User: The target is an N-acetyltransferase from Acetobacter.

Target sequence: MQVTITFMRMTVAPAYPRFLLPTGWMLEHGVHPSVADYRYLQDRVGRSCCWWMRQAASDELLSRILAQRGTAIGLLREYSVVRGFYELDRRDPEDVNLSYFGLFPQAIGRGVGRAFLDGVLREAWRGPTRQVRVNTCTADHPRARQLYLQAGFRPVRQVDELWNVPDRLGLDIPAHLRV

Starting minibinder: NFDKKLKNFSKKEKEFFKKLKKLIEEGKDEEAKKVLYKEFEKLAESKDYEEEWYEFRQFIFLEILIKELMKER

This is the structural model for those sequences.
Amino acid sequence: MQVTITFMRMTVAPAYPRFLLPTGWMLEHGVHPSVADYRYLQDRVGRSCCWWMRQAASDELLSRILAQRGTAIGLLREYSVVRGFYELDRRDPEDVNLSYFGLFPQAIGRGVGRAFLDGVLREAWRGPTRQVRVNTCTADHPRARQLYLQAGFRPVRQVDELWNVPDRLGLDIPAHLRV
Amino acid sequence: NFDKKLKNFSKKEKEFFKKLKKLIEEGKDEEAKKVLYKEFEKLAESKDYEEEWYEFRQFIFLEILIKELMKER
Repeated sequence: MQVTITFMRMTVAPAYPRFLLPTGWMLEHGVHPSVADYRYLQDRVGRSCCWWMRQAASDELLSRILAQRGTAIGLLREYSVVRGFYELDRRDPEDVNLSYFGLFPQAIGRGVGRAFLDGVLREAWRGPTRQVRVNTCTADHPRARQLYLQAGFRPVRQVDELWNVPDRLGLDIPAHLRV
Repeated sequence: NFDKKLKNFSKKEKEFFKKLKKLIEEGKDEEAKKVLYKEFEKLAESKDYEEEWYEFRQFIFLEILIKELMKER
């Protein structure tokens, strides 16, 4: 699978008005999922976007990632129902990576993505943060790049990658990205 | 037949794989795991996020190969 990866940076905290979630929606920060729950989150968002690296990792490796200082995970909820999640990497507290961000399929197209990203970014910019990073690839949801640009991310580098995605994962690989 | 599977590994990555492979062939699976995950801990201390991203991908492939070896004995 061939992909283009775009590395993006946001060097200024949000200066625009807050994008509000609809009534009954909330963003829950600071959750600590089990390995199994984390795999569920990754699968529900990442299967159609070919998020293979966490899925290919062993339980031992995921347990170590989840236990790392600076791993910060949150959930988007519609009342009691999980509708998406995010993962931040805060190991460098001044330079935060938005490692994973996405909606479950049932929440796509309901107009919540911008408000979800806004809430995540405002959480990422708490504390001594000087920069937030994200990388996108051509396997991601089609609107992800535009959403990041609207929030204030700017591209700084692109690379082409050839991914040997393990077939056993059963991920959806778009035909135009196959090699 | 690991030579083909190692095709895209650097010389240092191939040497590290061979070290782990030797431990597994000697029946030292727990020692091989300790060595493997100690390398992950070093990776996790990196401040270069682009290099860490690449190195994490290579580590995933290495972990896959090592677990295959342990199954084959």

Expert: All structures here are computed rather than measured, and each change in binding reflects how a structure prediction model rates that mutant's interface.

User: What happens with K33L, Y49W and E63A in the binder?

Expert: This mutant is predicted to impair binding greatly, and it has no reliable bound structure. Binder K33, in helix 3, has no lasting contact to lose. In helix 4, Y49 lies against target F7 and R133, and E63 hydrogen bonds to the backbone and side chain of target S58. Alanine cannot make those bonds and tryptophan may fit poorly, but the effects can't be separated.

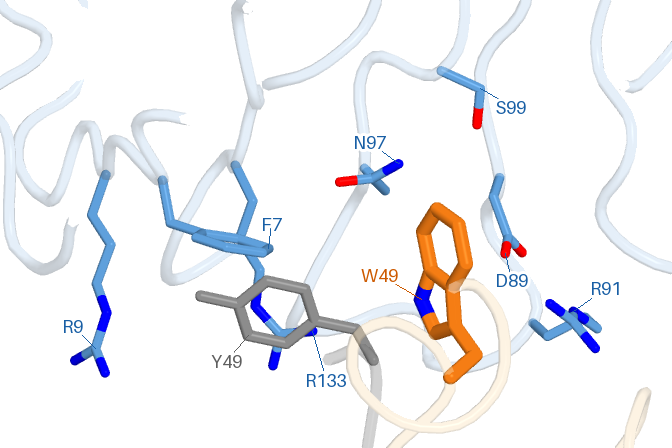
Y49W is overlaid on the starting pose near target F7 and R133, with the old side chain gray, the new one orange and target residues blue. The close-ups each come from a single predicted structure, whose polar contacts are dashed; the text counts only contacts that most of the models share.

User: What about F40H, E41K and I60V?

Expert: A large loss of binding is predicted, with no dependable pose. In binder helix 3, F40 rests on target L61, R64 and I65, and E41 forms a salt bridge with that arginine. Histidine is more polar than phenylalanine, and lysine turns an attraction into a likely repulsion. Valine also trims binder I60, in helix 4, where it meets target A56 and A57.

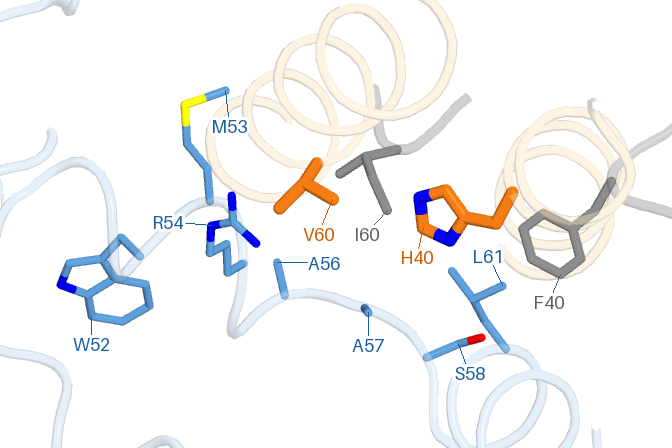
I60V and F40H are shown with target W52, M53, A56, A57 and L61.

User: And E41H, E50D and K67I?

Expert: These swaps are also expected to impair binding severely, and the model cannot place the binder with confidence. Histidine removes the charge that pairs with target R64. Binder E50, in helix 4, touches target F7 and pairs with R157, which the shorter aspartate may struggle to reach. Binder K67, further along that helix, only grazes target S58.

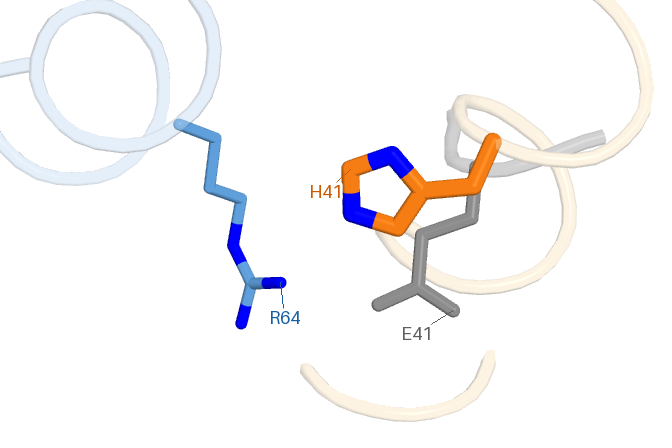
E41H is overlaid on the starting pose beside target R64.

User: How do E41M, Y49S and R57M fare?

Expert: Predicted binding falls sharply, again without a trustworthy pose. Binder R57, in helix 4, lies along target W52 and M53 and forms a salt bridge with E161. The methionines can sustain neither that bridge nor the one to target R64, and serine offers little surface to target F7 and R133.

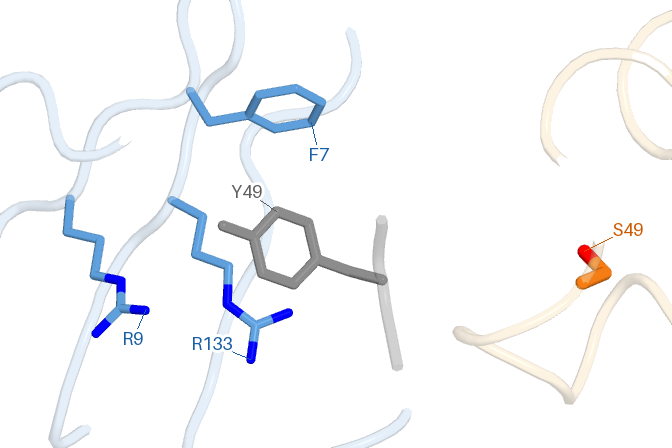
Y49S is overlaid on the starting pose near target F7, R9 and R133.

User: What if helix 4 gets F56Y, F59H and I60T?

Expert: The model predicts greatly impaired binding and finds no convincing pose. Binder F56 sits against target M53, L61 and I65, binder F59 against target L61, and binder I60 against target A56 and A57. Each swap brings a polar group to a greasy surface, which plausibly accounts for the loss.

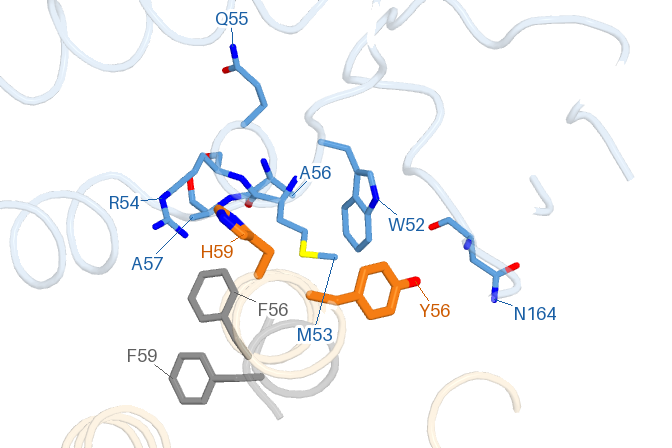
F56Y and F59H are overlaid on the starting pose near target M53, A56 and A57.

User: What do Y49R, E50Y and K67H do?

Expert: They are predicted to improve binding, and this mutant becomes the running best. Binder R49 gives up target F7 but keeps R133, touches N97, and gains a salt bridge and backbone hydrogen bond with D89, despite the like charges of target R91 and R133 nearby. Binder Y50 trades its salt bridge for packing against target F7, R157 and V159, while binder H67 settles against target S58. Binder W53 also picks up target F7, and binder I60 reaches target M53. The gain belongs to the swaps as a set.

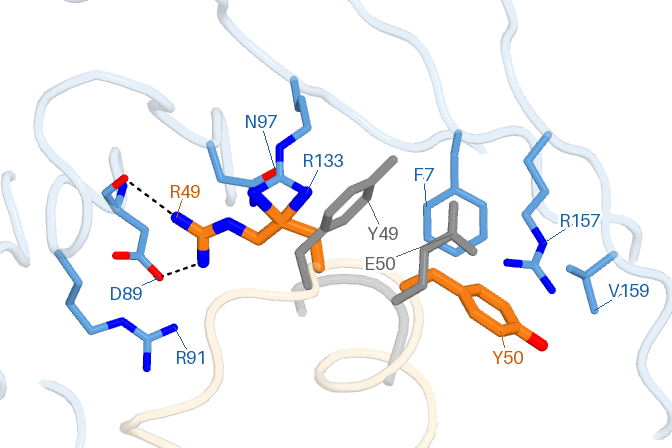
Y49R and E50Y are shown with target F7, D89, R133, R157 and V159.

User: From that running best, what about N8H, Y37F and I60V?

Expert: Binding is predicted to be much weaker, with no reliable pose. Binder Y37, in helix 3, hydrogen bonds to target S58 and lies against E60, L61 and R64. Phenylalanine keeps the ring but lacks the hydroxyl, making that bond a suspect. However, binder N8, which brushes target N164 from helix 1, changes too, as does binder I60 beside target W52, M53 and A57.

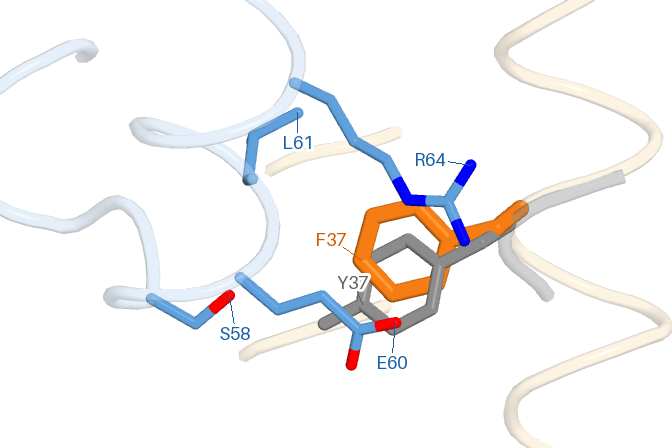
Y37F is shown with target S58, E60, L61 and R64.

User: And Y50A, F61Y and E63D?

Expert: This combination is predicted to impair binding. Binder A50 loses target F7 and V159 and scarcely reaches R157. Binder R49 loses its hydrogen bond to target D89 and its contact with N97, and binder F56 leaves target M53. In contrast, binder D63 preserves the bonds to target S58, and binder Y61, in helix 4, keeps target W52 and N164 while adding a hydrogen bond to the N164 backbone. The lost packing at position 50 is a plausible cause.

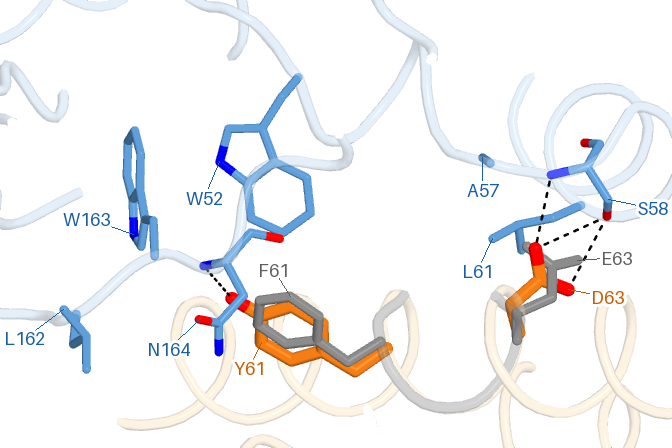
E63D and F61Y are shown with target W52, S58, L61 and N164.

User: What about E52A, F61Y and E68Q?

Expert: Predicted binding is essentially unchanged, so the running best stays. In helix 4, binder A52 gives up a salt bridge with target R91 but also escapes the like charge of target D89, and these effects may cancel. Binder Y61 stays on target W52 and bonds to the backbone of N164, though it no longer packs against that residue. Binder position 68, late in helix 4, makes no lasting contact either way.

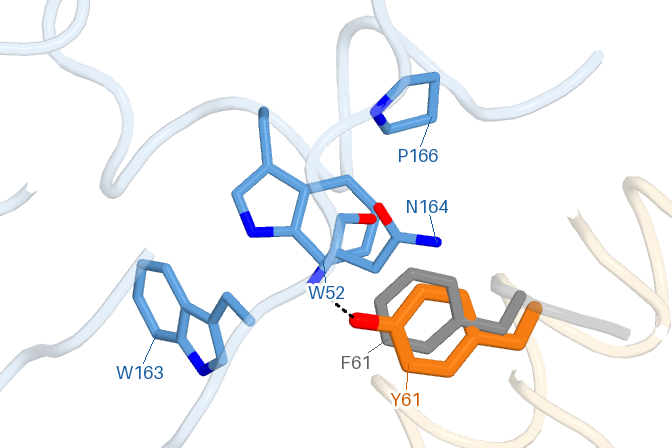
F61Y is shown with target W52, W163, N164 and P166.

User: How about Y50G, F56M and R57M?

Expert: The prediction is a severe loss of binding, with no credible pose. Glycine removes the ring lying on target F7, R157 and V159, and may loosen the binder's helix. Binder position 56 loses its ring against target M53 and I65. Methionine at 57 might still pack against target W52, M53 and W163, but it cannot pair with E161.

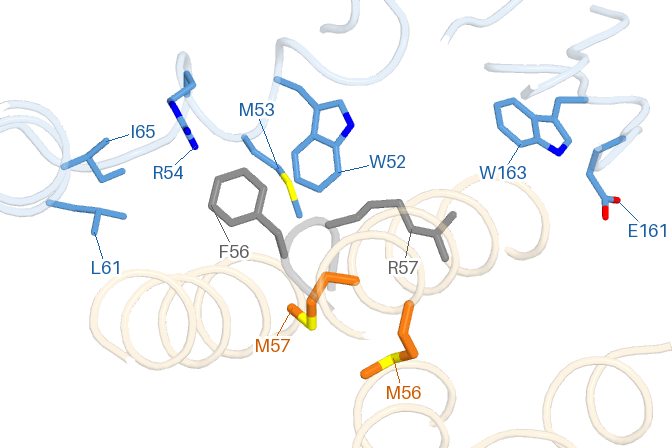
R57M and F56M are shown with target W52, M53, I65 and E161.

User: What comes of Y37H, Y50L and I64Y?

Expert: They are expected to impair binding heavily, and the binder's placement is uncertain. Histidine may be too short to reproduce the bond to target S58, and leucine offers target R157 neither a ring nor a charge. Binder I64, in helix 4, only skims target A56, P166 and R168, where tyrosine could be too bulky.

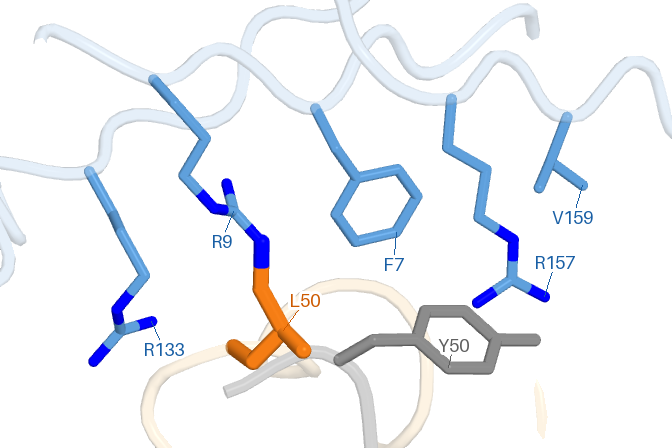
Y50L is shown with target F7, R157 and V159.

User: And Y37M, Y50L and E68Y?

Expert: Here too, predicted binding drops steeply and no dependable pose emerges. Methionine lacks both the hydroxyl that bonds to target S58 and the ring that meets E60, L61 and R64. Since binder E68 has no steady partner, positions 37 and 50 are the likelier causes.

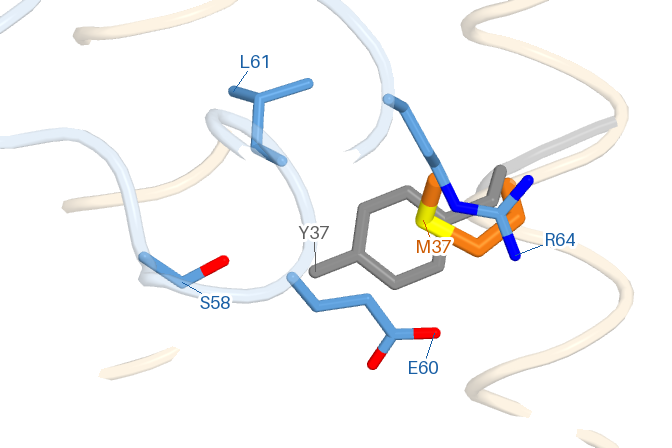
Y37M is overlaid on the running best's pose near target S58, E60, L61 and R64.

User: What do S46Q, I64Q and E68K do?

Expert: They are predicted to impair binding greatly. Binder S46, in the loop before helix 4, grazes target R91, whereas Q46 has no steady contact, and neither does K68. Binder Q64 gains a hydrogen bond to the backbone of target A56. Elsewhere, binder R49 loses its backbone bond to target D89, and binder H67 leaves target S58. These modest changes don't fully explain so large a drop.

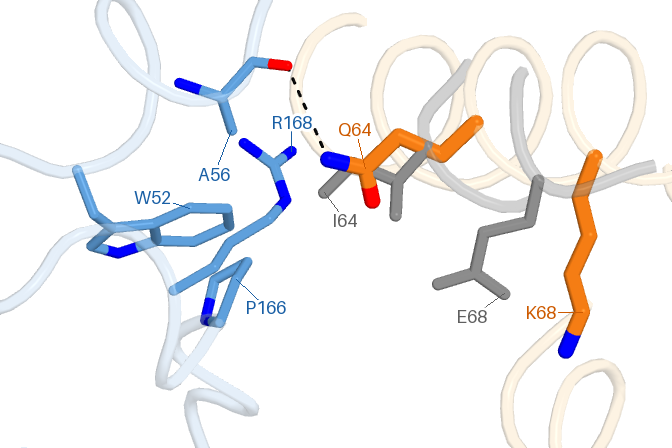
I64Q and E68K are shown with target W52, A56, P166 and R168.

User: What about K47Y, R57Q and E68M?

Expert: Much weaker binding is predicted, without a reliable pose. Neither binder K47, in the same loop, nor E68 holds the target, which points toward R57Q. Glutamine is shorter and neutral, so it cannot keep the salt bridge to target E161 and may cover less of W52, M53 and W163.

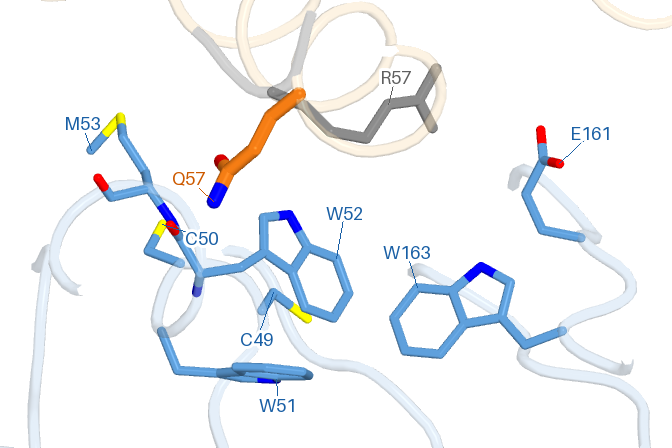
R57Q is shown with target W52, M53, E161 and W163.

User: How do N8H, Y50E and F61Y fare?

Expert: Together they are predicted to improve binding, giving a new running best. Binder position 50 returns to glutamate, exchanging the ring's packing for a salt bridge with target R9 and a backbone hydrogen bond to R157. Binder Y61 packs on target W52 and N164 and bonds to the N164 backbone, while binder H8 only brushes that residue. The new polar contacts may outweigh what binder R49 loses at target D89 and N97, and binder I60 at target M53. Earlier mutants with F61Y showed no gain, so it can't be credited alone.

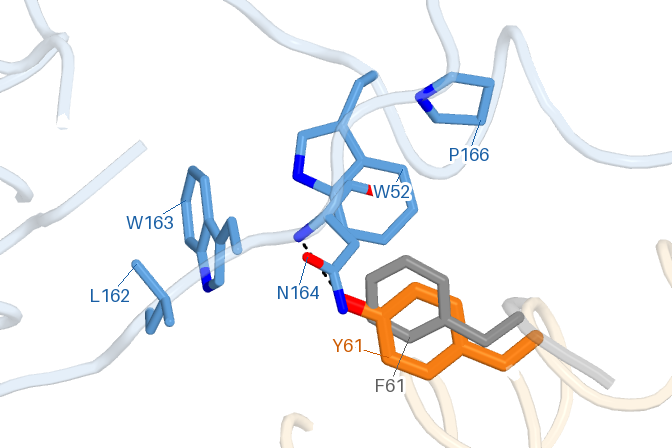
F61Y is shown with target W52, L162, W163 and N164.

User: Building on that, what about Y37Q, F56R and H67D?

Expert: This mutant is expected to impair binding drastically, and it has no convincing pose. Arginine puts a charge against the nonpolar target residues M53, L61 and I65. Glutamine removes the ring resting on target E60, L61 and R64, and aspartate replaces the histidine against target S58.

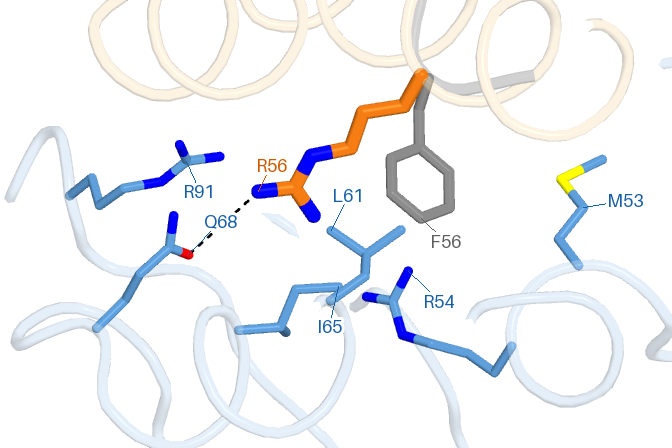
F56R is shown with target M53, L61 and I65.

User: And K5Y, W53H and I60V?

Expert: Predicted binding improves, making this the running best. In helix 1, binder Y5 packs on target N164, where lysine had no steady contact, and binder H8 now hydrogen bonds to that residue and touches target L162. In helix 4, binder H53 keeps target I5 and turns tryptophan's packing on E161 into a hydrogen bond. Binder V60 shifts from target W52 and A57 to A56. Binder R49 gains a backbone bond to target R133, while binder Y37 loses target L61 and binder F40 loses target Q68. Valine at 60 and histidine at 8 are evidently tolerated here, so their earlier mutants may have suffered from the accompanying swaps.

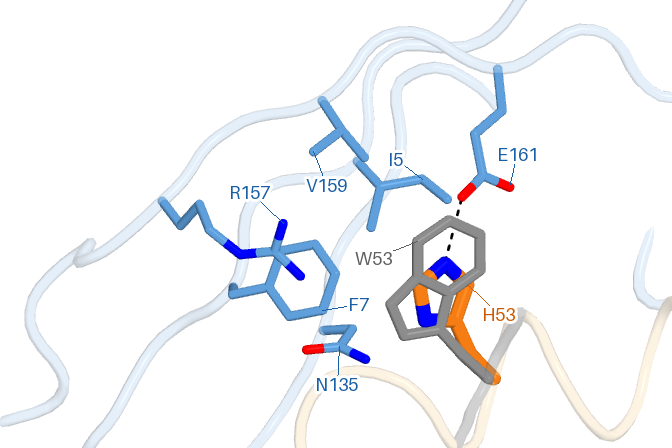
W53H is shown with target I5, F7 and E161.

User: Which design is best overall, and what does this target want?

Expert: That last mutant is best, with a confidently modelled interface and far better predicted binding than the start. It carries K5Y, N8H, Y49R, W53H, I60V, F61Y and K67H.

Final sequence: NFDKYLKHFSKKEKEFFKKLKKLIEEGKDEEAKKVLYKEFEKLAESKDREEEHYEFRQFVYLEILIHELMKER

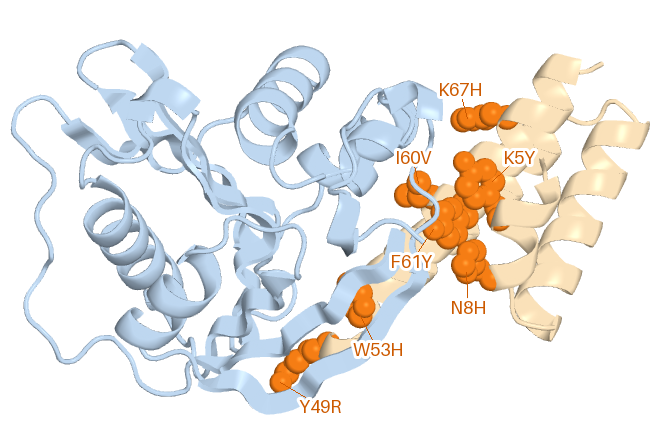
The final complex shows the target in pale blue, the binder in pale orange and side chains that differ from the start as orange spheres.

The predictions favor a nonpolar core, with binder F40, F56 and F59 around target L61 and I65, and valine or isoleucine at binder position 60 near target A56. Around it, they favor binder Y37 and an acid at 63 bonding to target S58, binder E41 pairing with target R64, and binder R57 with a hydrogen-bonding H53 facing target E161. Binder position 49 suits arginine beside target R133, and 50 suits glutamate, or tyrosine, near target R157. Binder Y5, H8 and Y61 supply rings and hydrogen bonds around target N164.

The predictions argue against polar or charged groups in the phenylalanine core, replacing binder Y37, removing the charge at 41 or 57, and short or purely aliphatic side chains at 50. Every swap was tested in company, so these preferences remain inferences.